The target is the exodeoxyribonuclease VII large subunit from Gammaproteobacteria.

Target sequence: MSEPQFSLSEYLSTVQEVIQVAFNEPVWVKAKIRNLSIQGGHYYLELAEKDEHTDKVVASCRATIWKFSTAKIVLKFERESGVELSKDLNVLIKVKASL

Starting antibody Fv, numbered sequentially along each chain: VH: QVQLQESGAELVRPGASVKLSCKASGYTFTNYDINWVKQRPGQGLEWIGNIFPGNGNINYNQKFKDKATLTVDKSSNTAYIQLSSPTSEDSAVYYCTRRDLRYSYWGQGTTLTVSA VL: DIQLTQSPALMSASPGEKVTMTCSASSSVAYVYWYQQKPRSSPKPWIYLASRLKSGVPARFSGSGSGTSYSLTISSMEAEDAATYYCQQNYSDPYTFGGGTKLELK

Computed backbone of the complex, before any changes:
Amino acid sequence: MSEPQFSLSEYLSTVQEVIQVAFNEPVWVKAKIRNLSIQGGHYYLELAEKDEHTDKVVASCRATIWKFSTAKIVLKFERESGVELSKDLNVLIKVKASL
Amino acid sequence: QVQLQESGAELVRPGASVKLSCKASGYTFTNYDINWVKQRPGQGLEWIGNIFPGNGNINYNQKFKDKATLTVDKSSNTAYIQLSSPTSEDSAVYYCTRRDLRYSYWGQGTTLTVSA
Amino acid sequence: DIQLTQSPALMSASPGEKVTMTCSASSSVAYVYWYQQKPRSSPKPWIYLASRLKSGVPARFSGSGSGTSYSLTISSMEAEDAATYYCQQNYSDPYTFGGGTKLELK
């Protein structure tokens, strides 16, 4: 039996389908915002988890707040937390997994 | 403190290309768009476009895509707008701006006068 | 392109009068931003996200609206409020400004 071959688009679509099956609902995640940038009105967050004692990054990922959602999400965060959403905050954020 | 310092007033002849600058300070230059806005005397405001210094991506207002060229120099935290083949219609105040969801930061404006 | 139409283009008010100006979008936007501009000055951010006052803006100002219809209101005109006011949308590219409402002291 020959080994399967995928186009890049087929591969990424397959990965996305697995993610949607396993994570079909948004979940809460604790992370530190290592970086925050705003391009075209979209918020791009680099999220990290650090070991409390070693300060070593044990996990990281990227998250996006799309432009049409920023007013709702960012202002809600700021109202509830009392601080502006910014780099270096430790946050509890509800995320939907995606590729 | 976020500051945008624009270059001084320019007087140019028609057809002489001109380049205006906007030096940013007080924040991470590569993390936010720089927008350019035109205001003719006694007229309203027009968005020319923006550039994201982190990757060089540019969005132009279609009206200005053949007139304006946006660039950045990351080493000097400076954004530029170059105007090709200026005419009297290009005589205006040019602002650079940085904005997020609630804050908007404006340079002081650069007056460009195009005259024979 | 989303066109923002401000009305009226020019208005006058005596001290103490209530002032209302409007900004109508050609299609729905999430919100607008308002700027105050006086002669020889850059536009000053005034109201963000349709209804929230920039720090330092007097409480007599308010903003409201949603979708395609937005307004700026001054509950009681003061001399310092004479200026040109612009609305802006950044929901859709290209970002656009209204043509402005020039408010004069009567």

Nothing here was measured; every structure and outcome is a computed prediction.

## Step 1: heavy-chain 103, light-chain 52 and 93

With heavy-chain Y103->K / light-chain R52->F / light-chain D93->Y, the predicted interaction suffered badly. In the starting design, Y103 in CDR-H3 hydrogen-bonded to and lay against target E84, R52 in CDR-L2 rested on target L75 near the like-charged R79, and D93 grazed target K67. The variant could not be placed reliably, so the responsible swap was unclear.

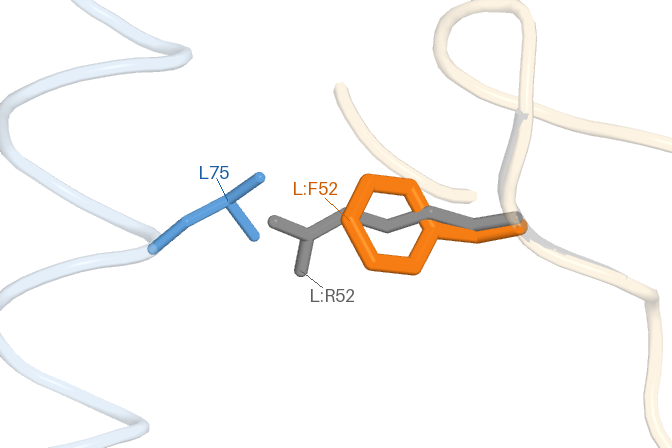
Light-chain R52->F near target L75, overlaid on the earlier pose, with the old side chain gray, the new one orange and the target blue. In every panel, a dashed line is a polar contact in that particular model; some don't hold up in repeat predictions, and the text doesn't count them.

## Step 2: heavy-chain 103, light-chain 92

For heavy-chain Y103->R / light-chain S92->N, expected binding was on par with the incumbent's. Arginine replaced the tyrosine's contacts with a salt bridge to target E84, while position 92 lost its faint touch on target K67. Heavy-chain D100 left target I38 and sat near the like-charged E84, and light-chain N90 lost its bond to K67, perhaps offsetting the new bridge.

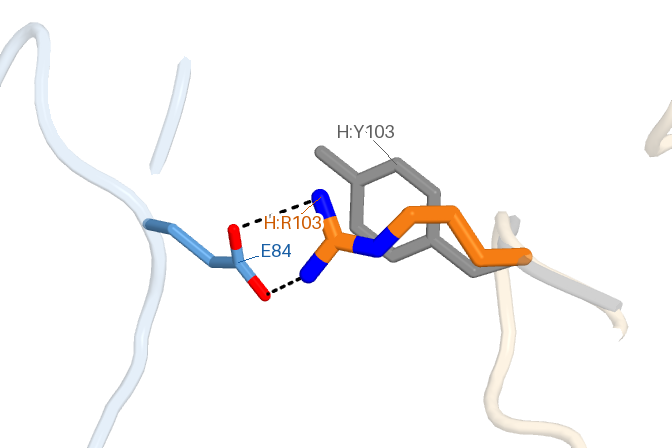
Heavy-chain Y103->R with target E84.

## Step 3: heavy-chain 101, light-chain 31

Modelled binding by heavy-chain L101->W / light-chain Y31->Q trailed the incumbent's by a wide margin. L101 in CDR-H3 had nestled among target Y43 and the helix residues T70, A71, V74 and L75, with Y31 also covering A71. No dependable pose emerged. Tryptophan may have fitted this largely nonpolar patch poorly, and glutamine offered less greasy surface than tyrosine.

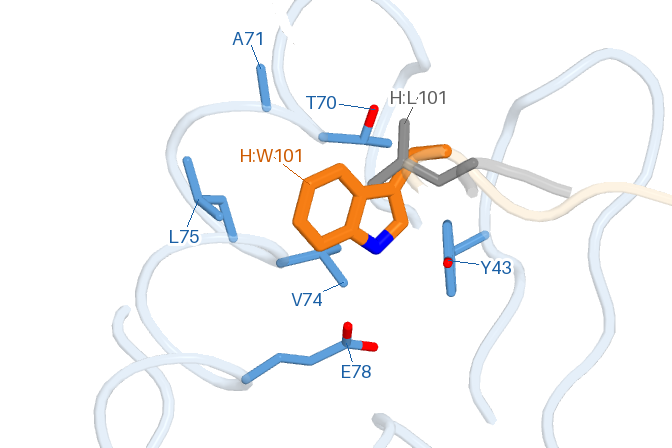
Heavy-chain L101->W with target Y43, T70, A71, V74 and L75.

## Step 4: light-chain 49 and 52

Light-chain L49->Y / R52->V weakened the predicted interaction. Y49 kept the contact with target L75 and added a hydrogen bond to target E78, while the short V52 hardly reached L75. Heavy-chain L101 lost A71 and L75, and heavy-chain R102 traded its E78 salt bridge for packing and a backbone hydrogen bond. The disturbance to CDR-H3 probably outweighed the new bonds.

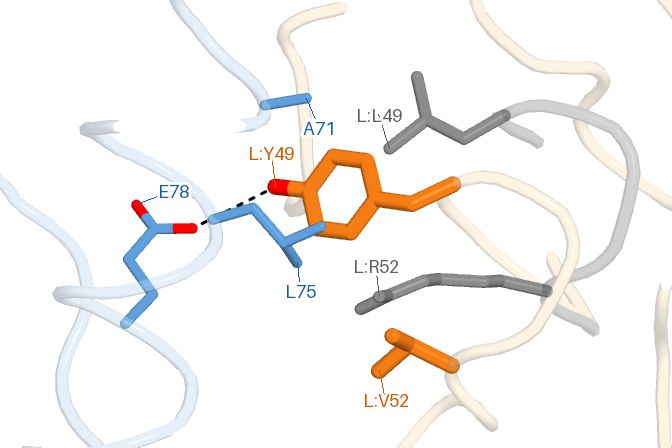
Light-chain L49->Y / R52->V with target A71, L75 and E78.

## Step 5: heavy-chain 33 and 57, light-chain 95

The computed interaction suffered severely with heavy-chain D33->N / heavy-chain N57->H / light-chain Y95->F, and no trustworthy pose remained. D33 in CDR-H1 had lain against target Q39 and hydrogen-bonded to the backbone of G40 in the adjoining loop; the other two residues had only brushed the target. Asparagine accepts hydrogen bonds less strongly than aspartate, a possible but unisolated cause.

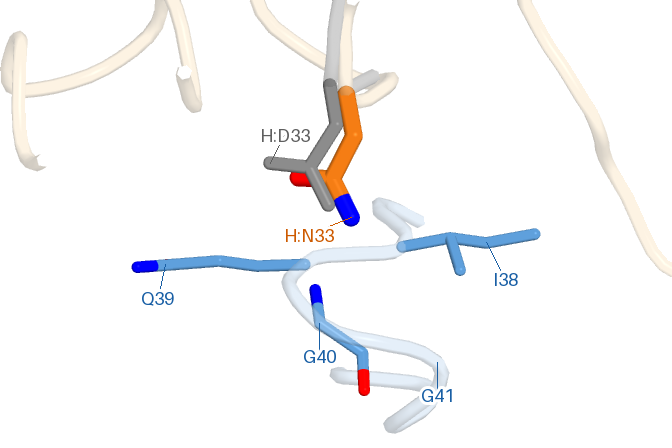
Heavy-chain D33->N near target Q39 and G40, overlaid on the earlier pose.

## Step 6: heavy-chain 52 and 101, light-chain 52

For heavy-chain F52->G / heavy-chain L101->Y / light-chain R52->Y, expected binding was far weaker than the incumbent's. Glycine removed the CDR-H2 ring that had covered target Q39, and tyrosines replaced both the leucine on the target helix and the arginine on L75. With no reliable pose, either the missing ring or a poor fit at 101 was a plausible explanation.

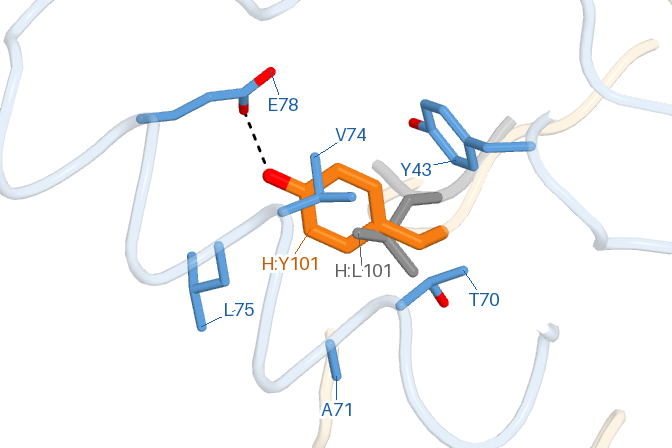
Heavy-chain L101->Y with target Y43, T70, A71, V74 and L75.

## Step 7: heavy-chain 101, light-chain 52

Predicted binding by heavy-chain L101->N / light-chain R52->K trailed the incumbent's. K52 still rested on target L75 and was no longer close to R79. N101, however, held none of leucine's contacts, and heavy-chain Y103 lost its hydrogen bond to target E84. A polar amide probably gained little from the nonpolar patch.

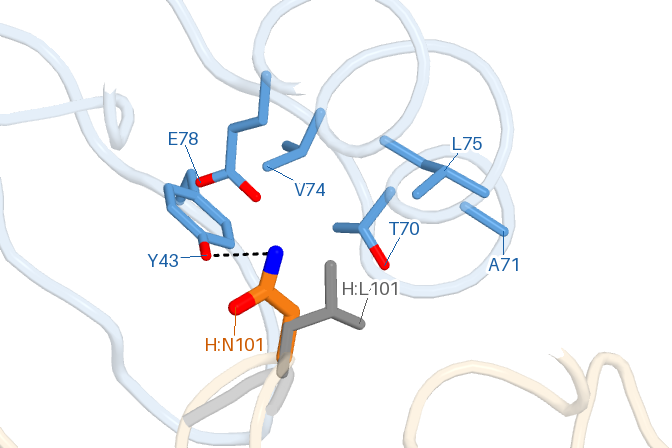
Heavy-chain L101->N with target Y43, T70, A71, V74 and L75.

## Step 8: heavy-chain 32, light-chain 49 and 52

Heavy-chain Y32->P / light-chain L49->A / light-chain R52->Q sharply weakened the modelled interaction, leaving the pose unresolved. Y32 had leaned on target I38, and both light-chain residues on target L75. The swaps trimmed side chains at two hydrophobic contacts. Proline might also have distorted CDR-H1, where neighbouring N31 paired backbone to backbone with I38.

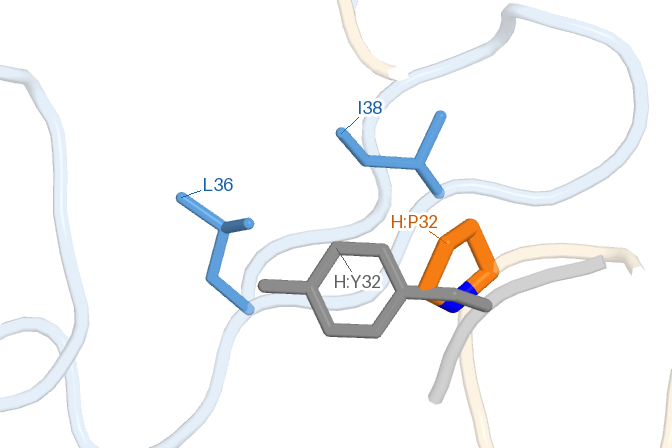
Heavy-chain Y32->P near target L36 and I38, overlaid on the earlier pose.

## Step 9: heavy-chain 101, light-chain 31 and 93

With heavy-chain L101->I / light-chain Y31->R / light-chain D93->S, the predicted interaction suffered greatly, and the complex had no convincing arrangement. Isoleucine is as greasy as leucine but branches nearer the backbone, so shape may have mattered against the target helix. Equally, arginine put a charge where Y31 had covered target A71, and serine removed an acid near target K67.

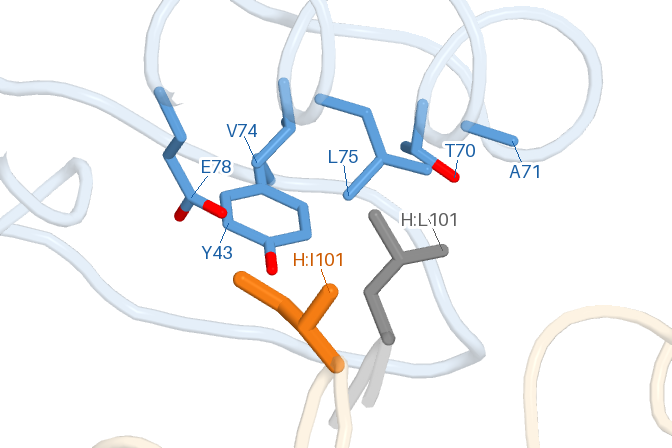
Heavy-chain L101->I near target Y43, T70, A71, V74 and L75, overlaid on the earlier pose.

## Step 10: heavy-chain 102, light-chain 92

For heavy-chain R102->K / light-chain S92->Y, expected binding was stronger than the incumbent's, and both swaps were carried forward. Lysine kept the salt bridges to target E78 and E84. Where serine had only grazed target K67, Y92 in CDR-L3 lay against target F68, although heavy-chain L101 lost L75. The added aromatic contact was a plausible source of the gain, but neither swap was tried alone.

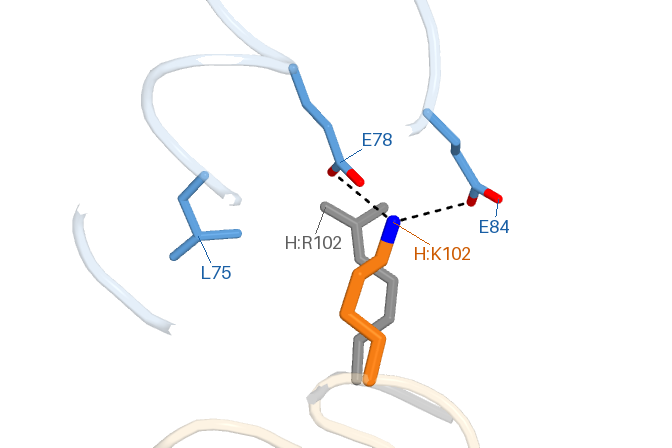
Heavy-chain R102->K with target L75, E78 and E84.

## Step 11: heavy-chain 52 and 101, light-chain 90

Computed binding by heavy-chain F52->S / heavy-chain L101->V / light-chain N90->R fell far behind the new incumbent's, with no dependable pose. Smaller side chains replaced those covering target Q39 and the helix patch, likely leaving gaps. N90 had bonded to target K67 through its backbone, and arginine there might have been repelled by that lysine.

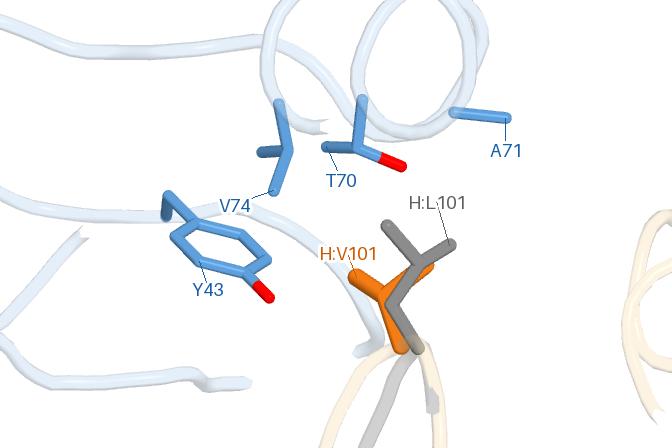
Heavy-chain L101->V near target Y43, T70, A71 and V74, overlaid on the earlier pose.

## Step 12: heavy-chain 33 and 103, light-chain 49

Heavy-chain D33->N / heavy-chain Y103->G / light-chain L49->R greatly weakened the predicted interaction. The swaps neutralized the acid bonded to target G40, removed the side chain facing target E84, and set a charge against the nonpolar target L75. The variant could not be positioned with confidence, and any of these could have contributed.

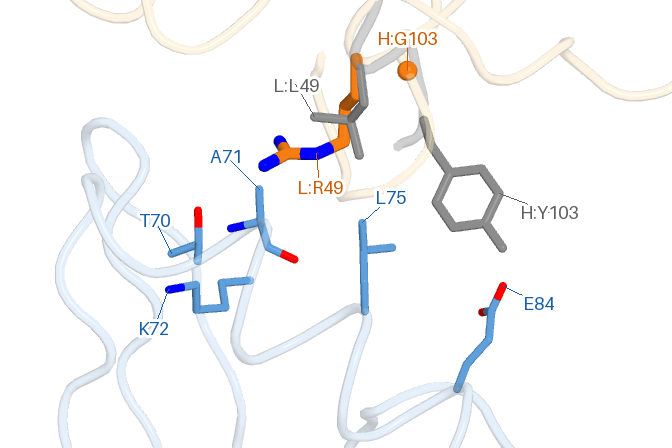
Light-chain L49->R / heavy-chain Y103->G near target A71, L75 and E84, overlaid on the earlier pose.

## Step 13: heavy-chain 57 and 102, light-chain 91

The modelled interaction was essentially unaffected by heavy-chain N57->S / heavy-chain K102->H / light-chain Y91->D. H102 made a hydrogen bond to target E78 in place of lysine's salt bridges. D91 preserved the backbone bond to target K67 and the contact with F68, and position 57 still skimmed Q39. Heavy-chain N55 and Y103 lost hydrogen bonds, but new packing by heavy-chain L101 on L75 and light-chain L49 on A71 may have compensated.

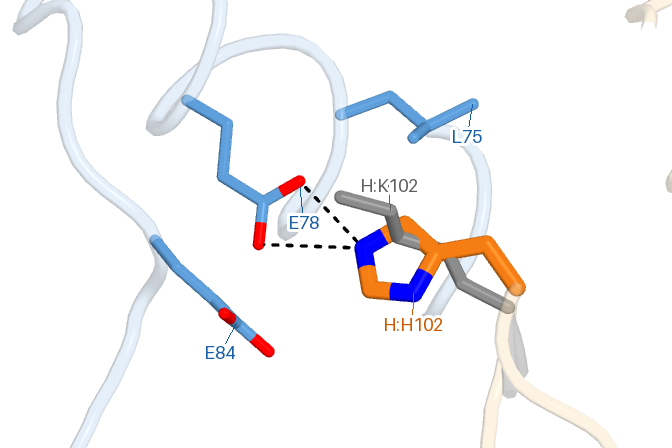
Heavy-chain K102->H with target L75, E78 and E84.

## Step 14: light-chain 52 and 90

For light-chain R52->Y / N90->Y, expected binding was level with the incumbent's. Y52 spanned target L75 and R79, whereas Y90 lost the backbone bond to target K67. Heavy-chain L101 gained a backbone bond to target Y43, while heavy-chain K102 and Y103 lost their bonds to E84. Tyrosine was thus tolerated at light-chain 52, pointing to the heavy-chain swaps in step 6.

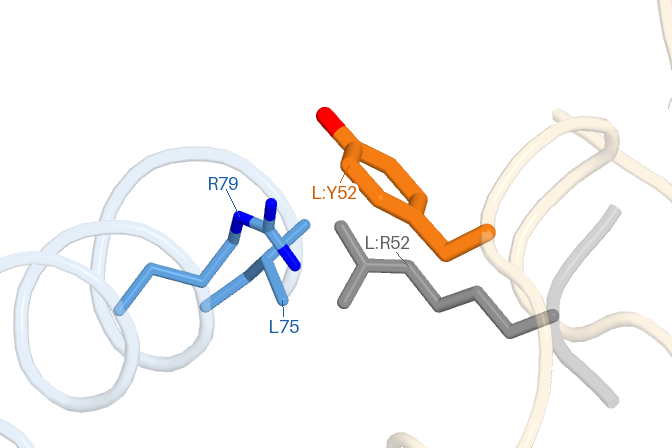
Light-chain R52->Y with target L75 and R79.

## Step 15: heavy-chain 52 and 103, light-chain 49

Predicted binding by heavy-chain F52->M / heavy-chain Y103->K / light-chain L49->Y lagged far behind the incumbent's, without a credible pose. A flexible chain replaced the flat ring on target Q39, and a larger residue faced target L75. As in step 1, lysine opposite target E84 came with a large loss despite its complementary charge, though other swaps accompanied it both times.

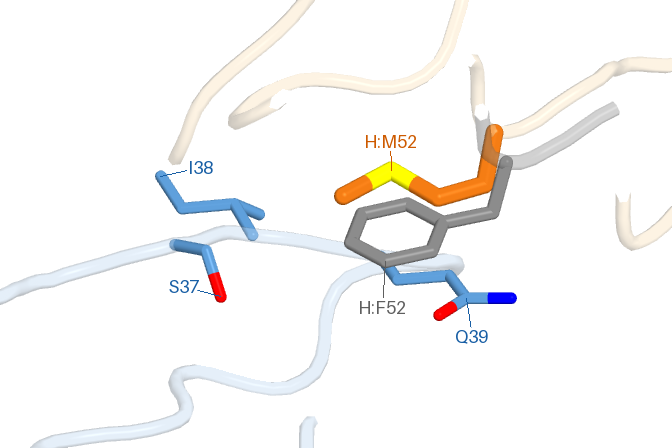
Heavy-chain F52->M with target S37, I38 and Q39.

## Step 16: heavy-chain 53 and 99, light-chain 51

Heavy-chain P53->A / heavy-chain R99->M / light-chain S51->N strengthened the predicted interaction, and all three swaps were carried forward. None of these positions held a lasting target contact before or after, and heavy-chain N55 lost its hydrogen bond to target Q39. The contacts did not explain the gain; an indirect effect on the shape of the CDR loops was one possibility.

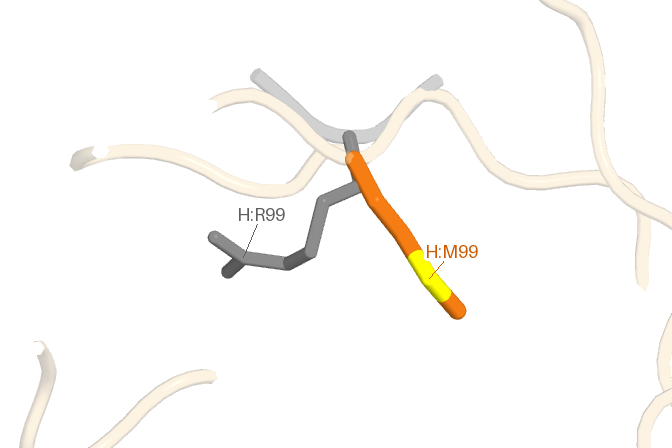
Heavy-chain R99->M, with no target residue close enough to be drawn.

## Step 17: heavy-chain 52 and 102, light-chain 91

With heavy-chain F52->M / heavy-chain K102->S / light-chain Y91->R, the computed interaction suffered heavily. The incumbent's F52 covered target S37, I38 and Q39, but methionine reached only Q39. S102 scarcely met target E78, giving up lysine's salt bridges and its contact with L75, and heavy-chain Y103 lost its bond to E84. R91 kept its contacts and added a hydrogen bond to the backbone of target F68, which apparently could not make up for those losses.

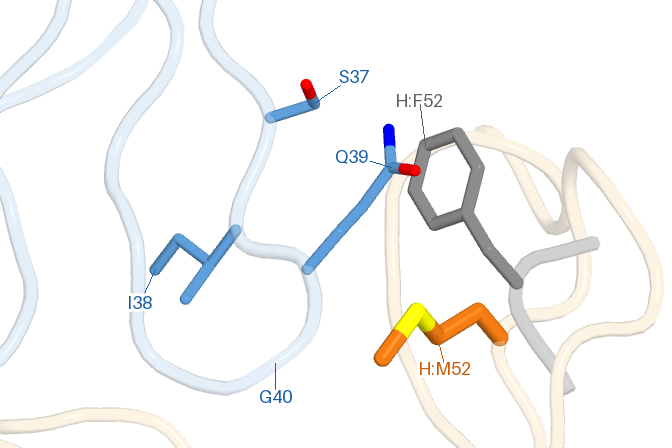
Heavy-chain F52->M with target S37, I38, Q39 and G40.

## The resulting design

The best design came from step 16 and carried heavy-chain P53->A / R99->M / R102->K and light-chain S51->N / S92->Y. It was predicted to bind far better than the start, with moderate confidence in its interface.

Final sequence: VH: QVQLQESGAELVRPGASVKLSCKASGYTFTNYDINWVKQRPGQGLEWIGNIFAGNGNINYNQKFKDKATLTVDKSSNTAYIQLSSPTSEDSAVYYCTRMDLKYSYWGQGTTLTVSA VL: DIQLTQSPALMSASPGEKVTMTCSASSSVAYVYWYQQKPRSSPKPWIYLANRLKSGVPARFSGSGSGTSYSLTISSMEAEDAATYYCQQNYYDPYTFGGGTKLELK

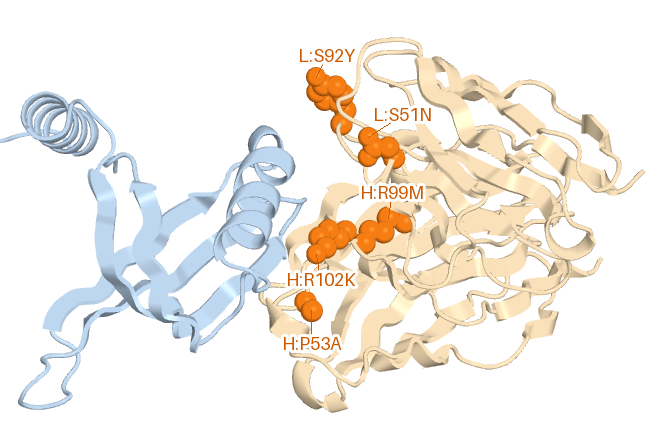
The final complex, with the target pale blue, the binder pale orange and side chains that differ from the start as orange spheres.

## What the target wanted

Swaps always came in groups, so each preference is an inference. On the target helix, the predictions favored leucine at heavy-chain 101 against T70, A71 and V74, with leucine at light-chain 49 on L75. Every variant replacing either did worse.

Along the target strand from N35 to Q39 and the following G40, they favored keeping heavy-chain N31 and D33 for hydrogen bonds, and the rings of heavy-chain Y32 and F52 for packing.

At target E78 and E84, they favored lysine at heavy-chain 102, with histidine tolerated, and tyrosine or arginine at heavy-chain 103. Near target K67 and F68, they favored an aromatic at light-chain 92, while light-chain 90 and 91 hydrogen-bonded through their backbones and tolerated some change. The noncontacting heavy-chain A53, heavy-chain M99 and light-chain N51 were worth keeping as a set.

The predictions argued against reshaping heavy-chain 101 or making it polar, removing the ring at heavy-chain 52, and leaving the two target glutamates without a side chain able to reach them.